Interviewer: What is the target, and where does the binder sit?

Designer: It is the beta subunit of DNA polymerase III from Gammaproteobacteria, the sliding clamp of DNA replication, though our sequence may cover just one domain. The site combines exposed strand edges, a hydrophobic loop and a helix bearing charged residues. The structures and the direction of every binding change are computed predictions, unconfirmed by measurement.

Interviewer: The target sequence is: AEIAVQLEGDRMLVRSGLSRFSLSTLPAADFPNLDDWQSEVEFTLPQATMKRLIESTQFSMAHQDVRYYLNGMLFETEGSELRTVATDGHRLAVCSMPLEASLPSHSVIVPRKGVIELMRMLDGGENPLRVQIGSNNIRAHVGDFIFTSKLVDGRFPD

The starting design, a 71-residue minibinder, is: NDNIIFAFYIEFIDEDGDEILQLVGLEKEGKGYLLSKHVYVKKKEFYVISKKIPIESIKRSENETIIKLAN

Structure prediction before any mutation:
């Protein structure tokens, strides 16, 4: 895809094909730095493995539950397994897949919108997915793409 | 952000009722990456979802910049 941009005053004229947009600008210094955090757990897995983990559990995620931590997917490492869990309080889905390395036990909740975006990033190719998890963030590399998401605070039900 | 040349954004309410801010930033020269970040804002919590999209080429003219994405 091609994008043409032209700055006019404090607006940016953006063209893509026949579409034209006049958008607000943000000073470069105000652009958030989302890479400023330390990973605590790192692992690599095939895209197909992540796709299976998400697809097997995705339908059970809550959508707009007041229990905000259900509006996401639990990702757990334990030994040499990665497990996903999703529930809306009425149904529960769990999927576990092997990893090549043994990892410390770690549990994080990826927000629903983040799970959807991560799934869309998987192109079915042979590039492996490299995942890094910190205290408040998750990052995934696949090919030339990098996904970063904040994690949901809260405790997932058993 | 020292790595960003310019940035623009849009704001809207999505189908879930969440306030969304979508930002796009062009990274400095080097590998030519276009950083397209999606920033989601919820009333009770704030979280950020971002991704980097590779740039295949950048062509500059007098009044505009043409960016071809690798995707």
């Amino acid at each position: 895809a091609e994008i043409a941009v032209q700055l006019e005053g404090d607006r940016m004229l953006v063209r893509s094909g026949l579409s034209r947009f006049s958008l607000s600008t943000l000073p470069a210094a105000d652009f958030p730095n989302l890479d400023d955090w330390q990973s605590e757990v790192e692992f690599t897995l095939p895209q197909a493995t992540m796709k299976r983990l998400i697809e097997s559990t995705q339908f059970s995620m809550a959508h707009q539950d007041v229990r905000y931590y259900l509006n996401g997917m639990l990702f757990e490492t334990e030994g040499s397994e990665l497990r996903t869990v999703a529930t809306d309080g009425h149904r529960l889905a769990v999927c576990s897949m092997p990893l090549e390395a043994s990892l410390p036990s770690h549990s994080v909740i990826v927000p629903r919108k983040g799970v959807i975006e991560l799934m869309r990033m998987l192109d079915g190719g042979e590039n492996p997915l490299r995942v890094q998890i910190g205290s408040n963030n998750i990052r995934a590399h696949v090919g030339d793409f990098i996904f970063t998401s904040k994690l949901v605070d809260g405790r997932f039900p058993d | 952000n020292d790595n960003i040349i310019f940035a623009f954004y849009i704001e809207f309410i999505d189908e879930d009722g969440d306030e969304i801010l979508q930002l796009v930033g062009l990274e400095k020269e080097g590998k030519g990456y276009l950083l397209s970040k999606h920033v989601y804002v919820k009333k009770k919590e704030f979280y950020v979802i971002s991704k980097k999209i590779p740039i295949e080429s950048i062509k500059r003219s007098e009044n505009e910049t043409i960016i071809k994405l690798a995707n």

How do they meet?

Designer: The binder's first strand pairs with the backbone of target S24 and L26, and its sixth with target A1, I3 and V5. Hydrophobic side chains gather around target F31, while binder D14, D16 and D18 form salt bridges with target K113. Every mutation is in the binder, and each variant is built on and compared with the best design so far, the reference.

Interviewer: What does D18N do?

Designer: It is predicted to impair binding, so the starting design remains the reference. Asparagine has nearly the shape of this second-strand aspartate but lacks the charge for its salt bridge with target K113. That loss is a plausible cause, though the variant's placement is too uncertain to describe new contacts.

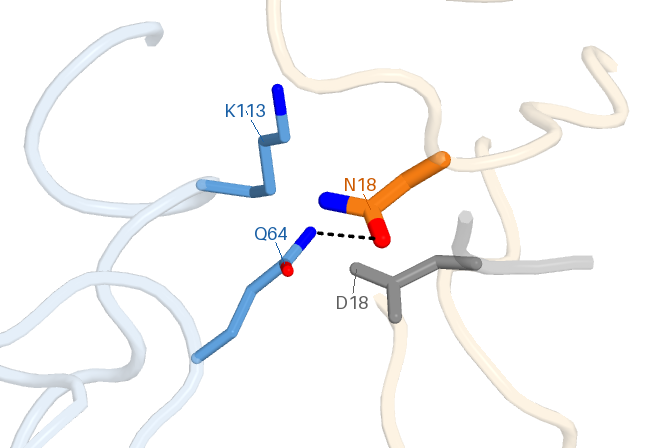
D18N is shown near target Q64 and K113, with the old side chain gray, the new one orange and target residues blue. Here and below, any dashes link polar atoms that lie close in one sampled model; the discussion ignores those that don't recur across predictions.

Interviewer: How about F8L?

Designer: Predicted binding is about the same, and F8 stays. On the first strand, phenylalanine rests against target M12, V14 and L23. Leucine trades target V14 for T25 and keeps the others, suggesting that this patch also accepts a smaller hydrophobic side chain.

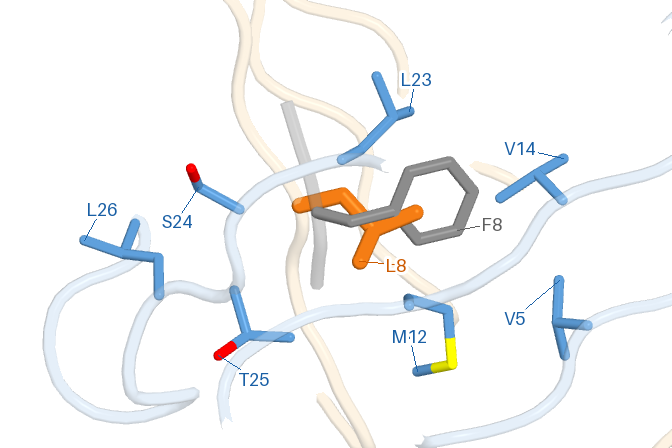
F8L is shown with target M12, V14, L23 and T25.

Interviewer: What happens with I4Q?

Designer: Binding is predicted to suffer, and the mutation is dropped. I4, in the binder's opening loop, lies against target A28 and F31. A polar amide probably suits that nonpolar surface less well, but the variant has no reliable bound model to check this against.

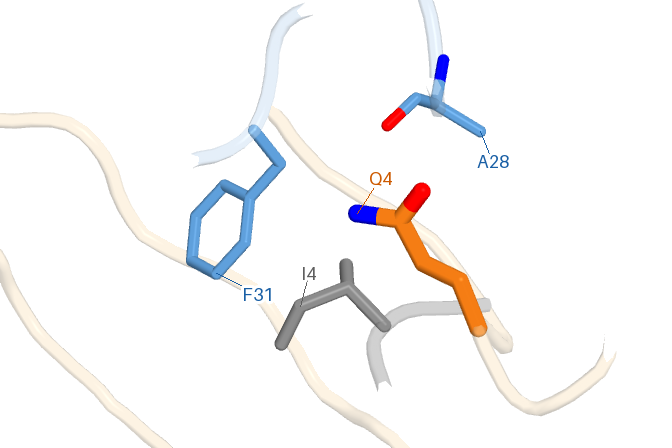
I4Q appears beside target A28 and F31.

Interviewer: And V41I?

Designer: It is predicted to improve binding and becomes the reference. Neither residue at this third-strand position touches the target consistently, so the contacts do not explain the gain. Both favor strands, and the extra carbon may help the binder's own packing.

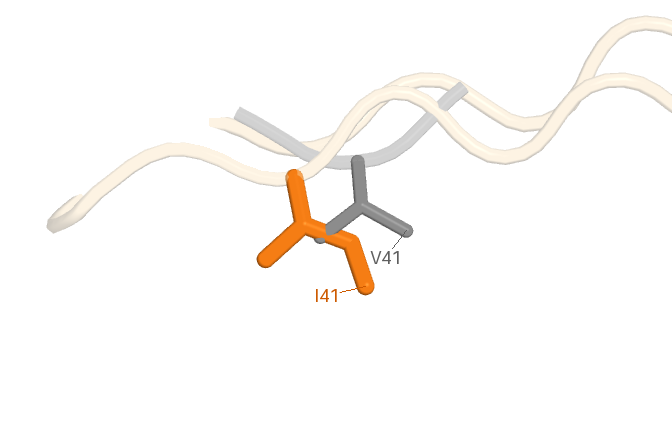
V41I is shown with no target residue close enough to draw.

Interviewer: What comes of H38F?

Designer: Predicted binding improves, and F38 is carried forward. Histidine on the third strand only grazes target E117, whereas phenylalanine settles against target F31, P32 and L34. A nonpolar ring seems a better match for that hydrophobic loop. Other contacts shift too, including a new backbone hydrogen bond between binder F46 and target K150.

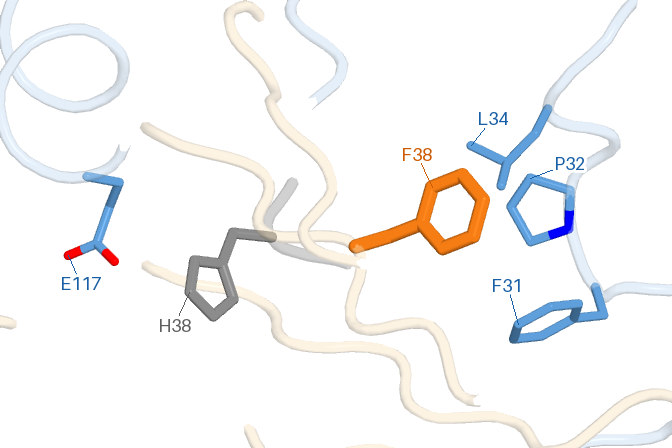
H38F is drawn with target F31, P32, L34 and E117.

Interviewer: How does L23V fare?

Designer: It leaves predicted binding essentially unchanged, so the reference keeps leucine. There, on the binder's second strand, L23 touches target L26 and P32. The shorter valine touches target F31 and P32, apparently exchanging one hydrophobic partner for another of similar value.

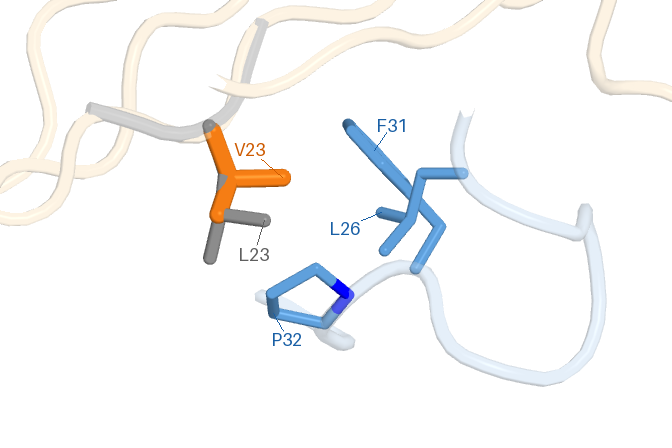
L23V is shown beside target L26, F31 and P32.

Interviewer: What about A7I?

Designer: This variant is predicted to impair binding and is set aside. Alanine on the first strand fits against target L26 and F31 while its backbone hydrogen-bonds to target T25 and L26. Isoleucine adds contact with target A28 but loses those bonds. Its branched bulk may push the paired strands apart.

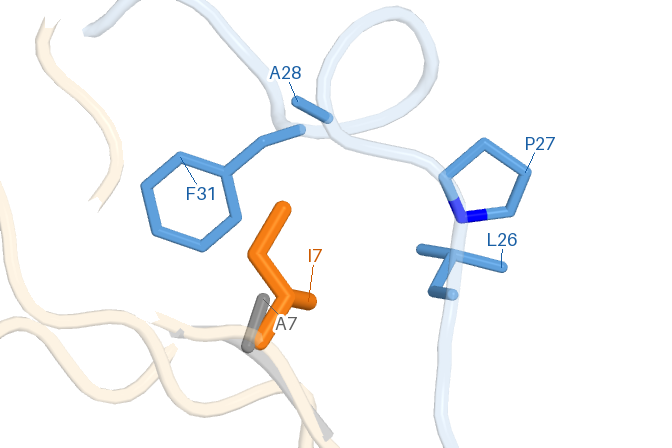
A7I appears with target L26, P27, A28 and F31.

Interviewer: What is the effect of Y9H?

Designer: There is little change in predicted binding, and the reference stands. Like tyrosine, histidine on this first strand pairs with the backbone of target S24 and leans on target S24 and L26. It gives up contact with target T25, which appears to matter little.

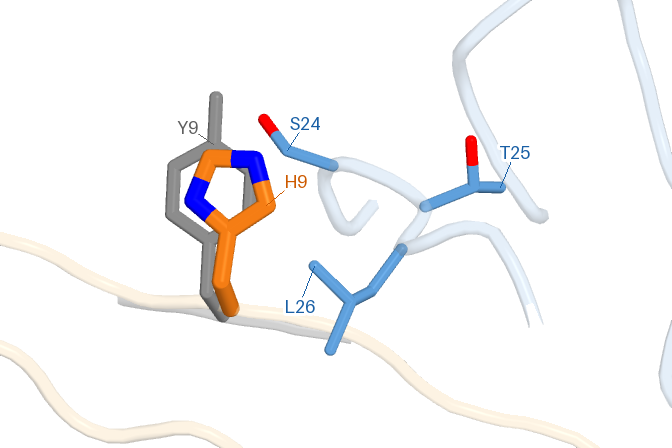
Y9H is drawn alongside target S24, T25 and L26.

Interviewer: And L23M?

Designer: It is predicted to improve binding, giving a new reference. Methionine touches target L26, F31 and P32 together, where leucine misses F31 and valine misses L26. A longer, flexible side chain probably follows this surface more easily than a branched one.

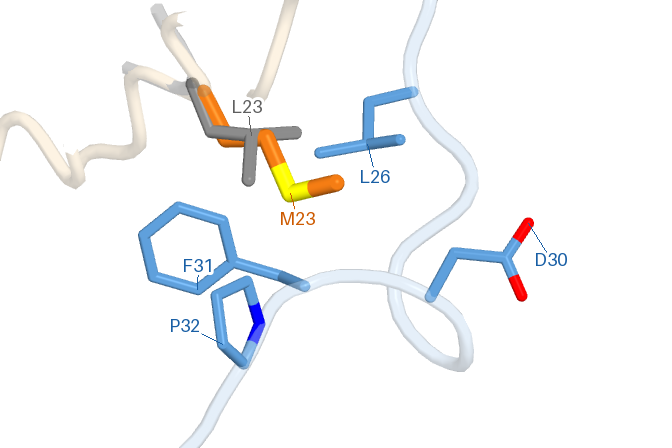
L23M is shown with target L26, D30, F31 and P32.

Interviewer: Where does S50F lead?

Designer: To weaker predicted binding, so serine stays. S50, on the fourth strand, forms a backbone hydrogen bond with target I146. Phenylalanine reaches target F31 and L34, but its backbone pairs with target T148 instead. Binder F46 also loses its bond to target K150, and binder Y47 leaves target G114 and E117. The strand seems to slip out of register, costing more than the ring gains.

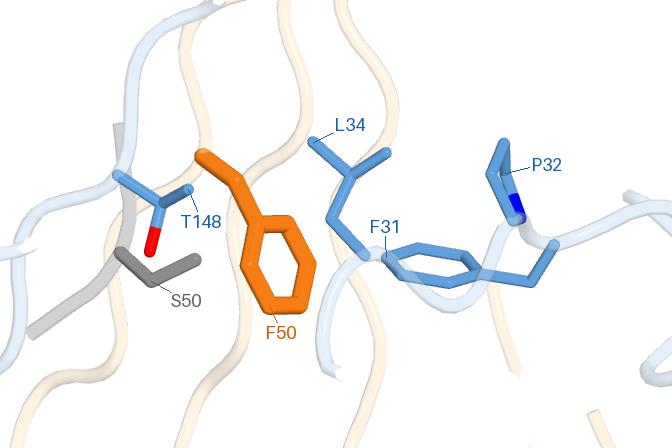
S50F is shown near target F31, P32, L34 and T148, with the old binder laid onto the new pose.

Interviewer: What does E27V do?

Designer: The prediction is impaired binding, and it is not kept. Glutamate on the second strand only brushes target F31, while valine makes fuller contact. That does not account for the loss, but it shows that added hydrophobic contact need not help.

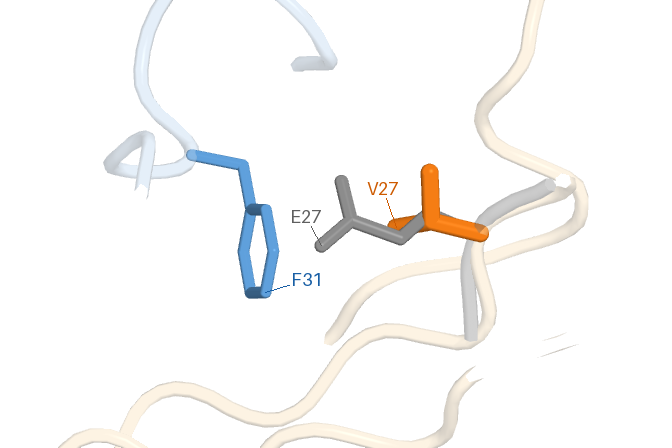
E27V appears next to target F31.

Interviewer: How about Y9K?

Designer: Binding is predicted to improve, and K9 joins the reference. Lysine keeps the backbone hydrogen bond to target S24 but loses tyrosine's close fit against target S24, T25 and L26. Together with the histidine result, this suggests that tyrosine's ring is dispensable. Charge or flexibility might contribute, though the contacts leave the gain unexplained.

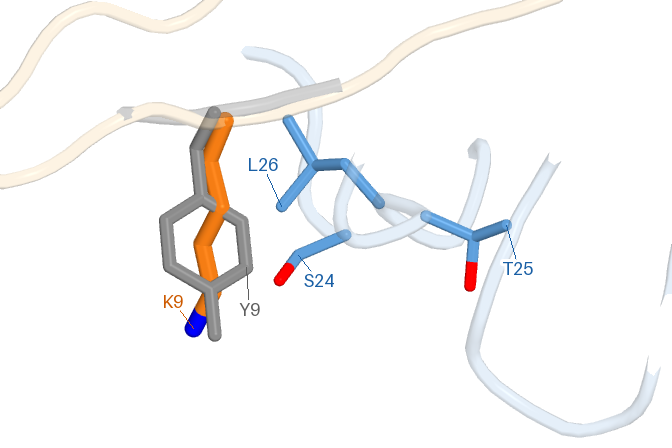
Y9K is shown alongside target S24, T25 and L26.

Interviewer: What happens with I4L?

Designer: Predicted binding holds about level, so the reference is unchanged. Leucine meets target A28 and F31 just as isoleucine does. Given the glutamine result, hydrophobic character seems more important in this loop than the exact branching.

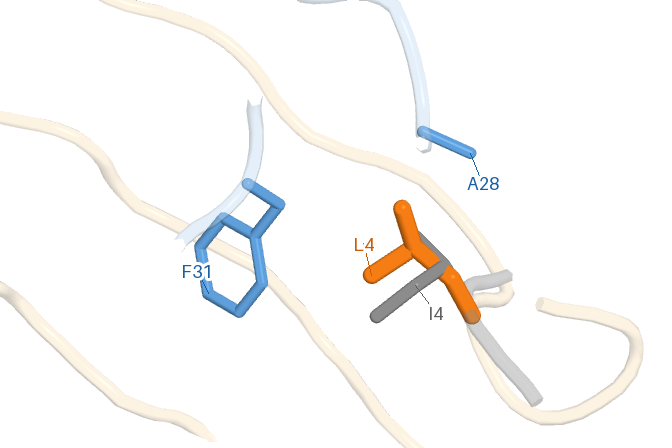
I4L is drawn with target A28 and F31.

Interviewer: And I67R?

Designer: It is predicted to impair binding severely and is discarded. I67, on the sixth strand, pairs with the backbone of target I3. The arginine variant cannot be placed on the target with confidence, so its contacts are unknown. A long, charged side chain may be hard to accommodate there without disrupting the pairing.

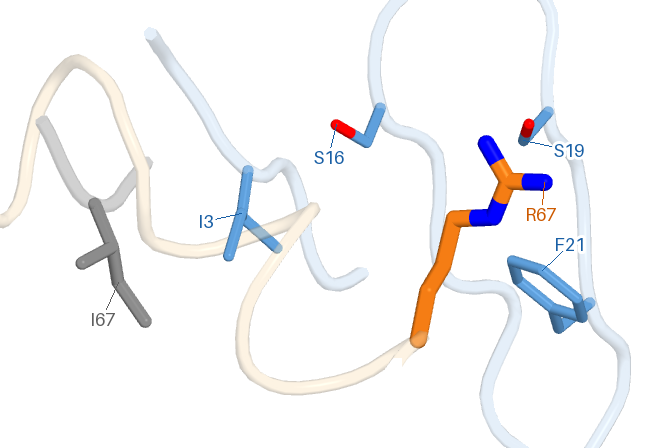
I67R is shown near target I3, S16, S19 and F21, with the variant laid onto the earlier design's pose.

Interviewer: What comes of I4L+E45L+T65I?

Designer: Together they are predicted to improve binding, and all are carried forward. Binder L4 retains contact with target A28 and F31. On the fourth strand, E45 skims target P111 and V152, and L45 only skims target K150. On the sixth, I65 preserves threonine's backbone bond to target V5. Elsewhere, binder F46 gains contact with target P111, while binder A7 loses its backbone bond to target L26. Since I4L alone is neutral, the other mutations or the combination probably matter, but none can be credited individually.

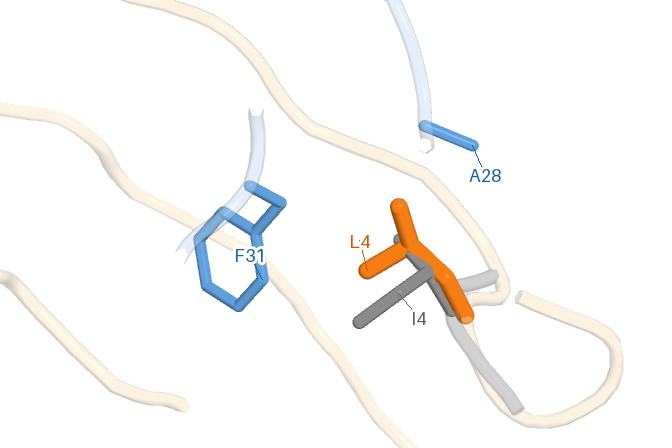
I4L, from the combined variant, appears beside target A28 and F31.

Interviewer: How does L69F fare?

Designer: It makes no clear difference to predicted binding, and leucine remains. Either residue on the sixth strand pairs with the backbone of target A1 and touches target I3. Nearby contacts rearrange, but the larger ring offers no evident advantage.

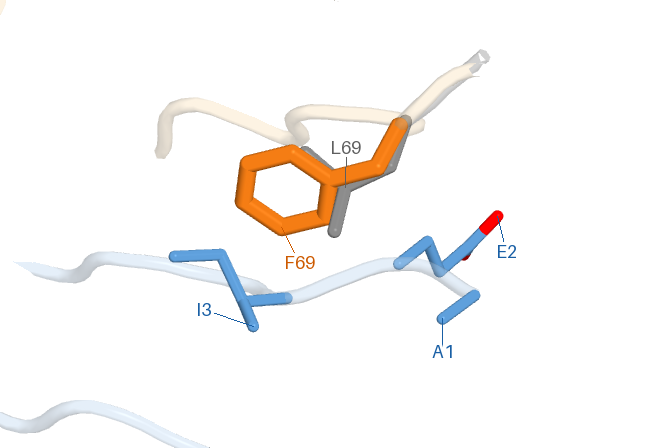
L69F is shown with target A1, E2 and I3.

Interviewer: What about M23K+F46D?

Designer: The pair is predicted to improve binding and becomes the reference. Binder K23 keeps methionine's contacts with target L26 and P32, loses target F31 and adds a hydrogen bond to the backbone of target D30. This fits the idea that a long, flexible chain suits the position, here with a polar tip. On the fourth strand, D46 keeps phenylalanine's contact with target P111 and backbone bond to target K150, and its negative charge may suit the nearby target lysines. Binder A7 also regains its bond to target L26. Neither mutation appears alone, so their contributions cannot be separated.

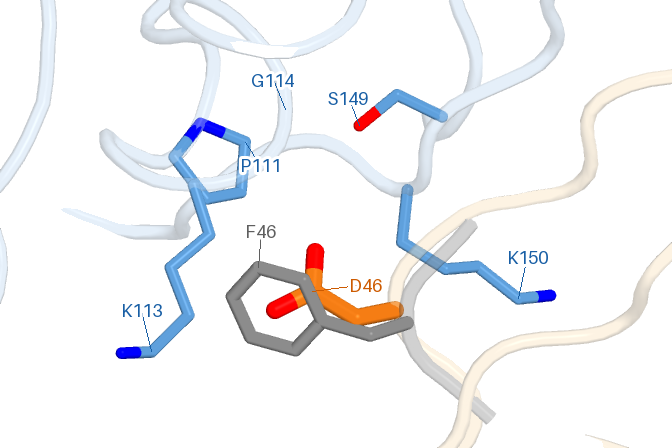
F46D is drawn with target P111, K113, G114, S149 and K150.

Interviewer: Which design is best overall?

Designer: That variant, which is predicted to bind far better than the start and has a confidently modelled interface. Relative to the start, it carries I4L+Y9K+L23K+H38F+V41I+E45L+F46D+T65I.

Its sequence is: NDNLIFAFKIEFIDEDGDEILQKVGLEKEGKGYLLSKFVYIKKKLDYVISKKIPIESIKRSENEIIIKLAN

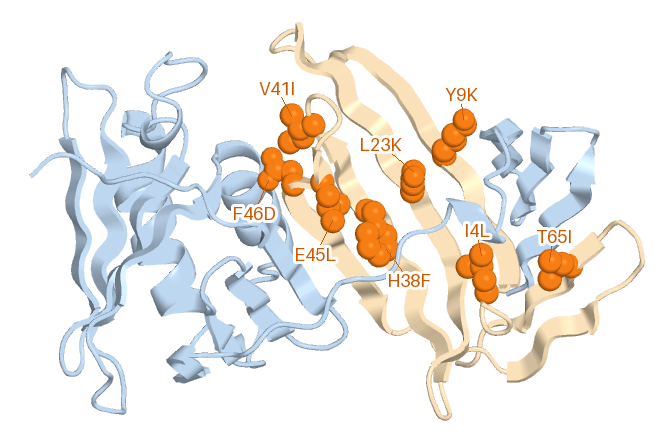
The whole final complex is shown with the target pale blue, the binder pale orange and side chains that differ from the start as orange spheres.

Interviewer: So what does this target want from a binder?

Designer: The predictions favor backbone pairing along its exposed edges. The binder's first strand pairs with target S24 and L26, its fourth with target D144, I146, T148 and K150, and its sixth with target A1, I3 and V5. Within those strands, they favor small residues at binder positions 7 and 50, and isoleucine over arginine at 67.

Around target F31, they favor an aliphatic residue at binder position 4, phenylalanine at 38 and a long, flexible side chain at 23. Binder position 8 accepts phenylalanine or leucine against target M12 and L23. Facing target K113, the best design retains aspartates at binder positions 14, 16 and 18, although only 18 is probed. Lysine at binder position 9 and isoleucine at 41 are also favored, for less clear reasons.

The predictions argue against neutralizing binder D18, making position 4 polar, replacing E27 with valine or crowding the paired strands. Extra hydrophobic contact appears to be a poor trade when it pushes a strand out of place.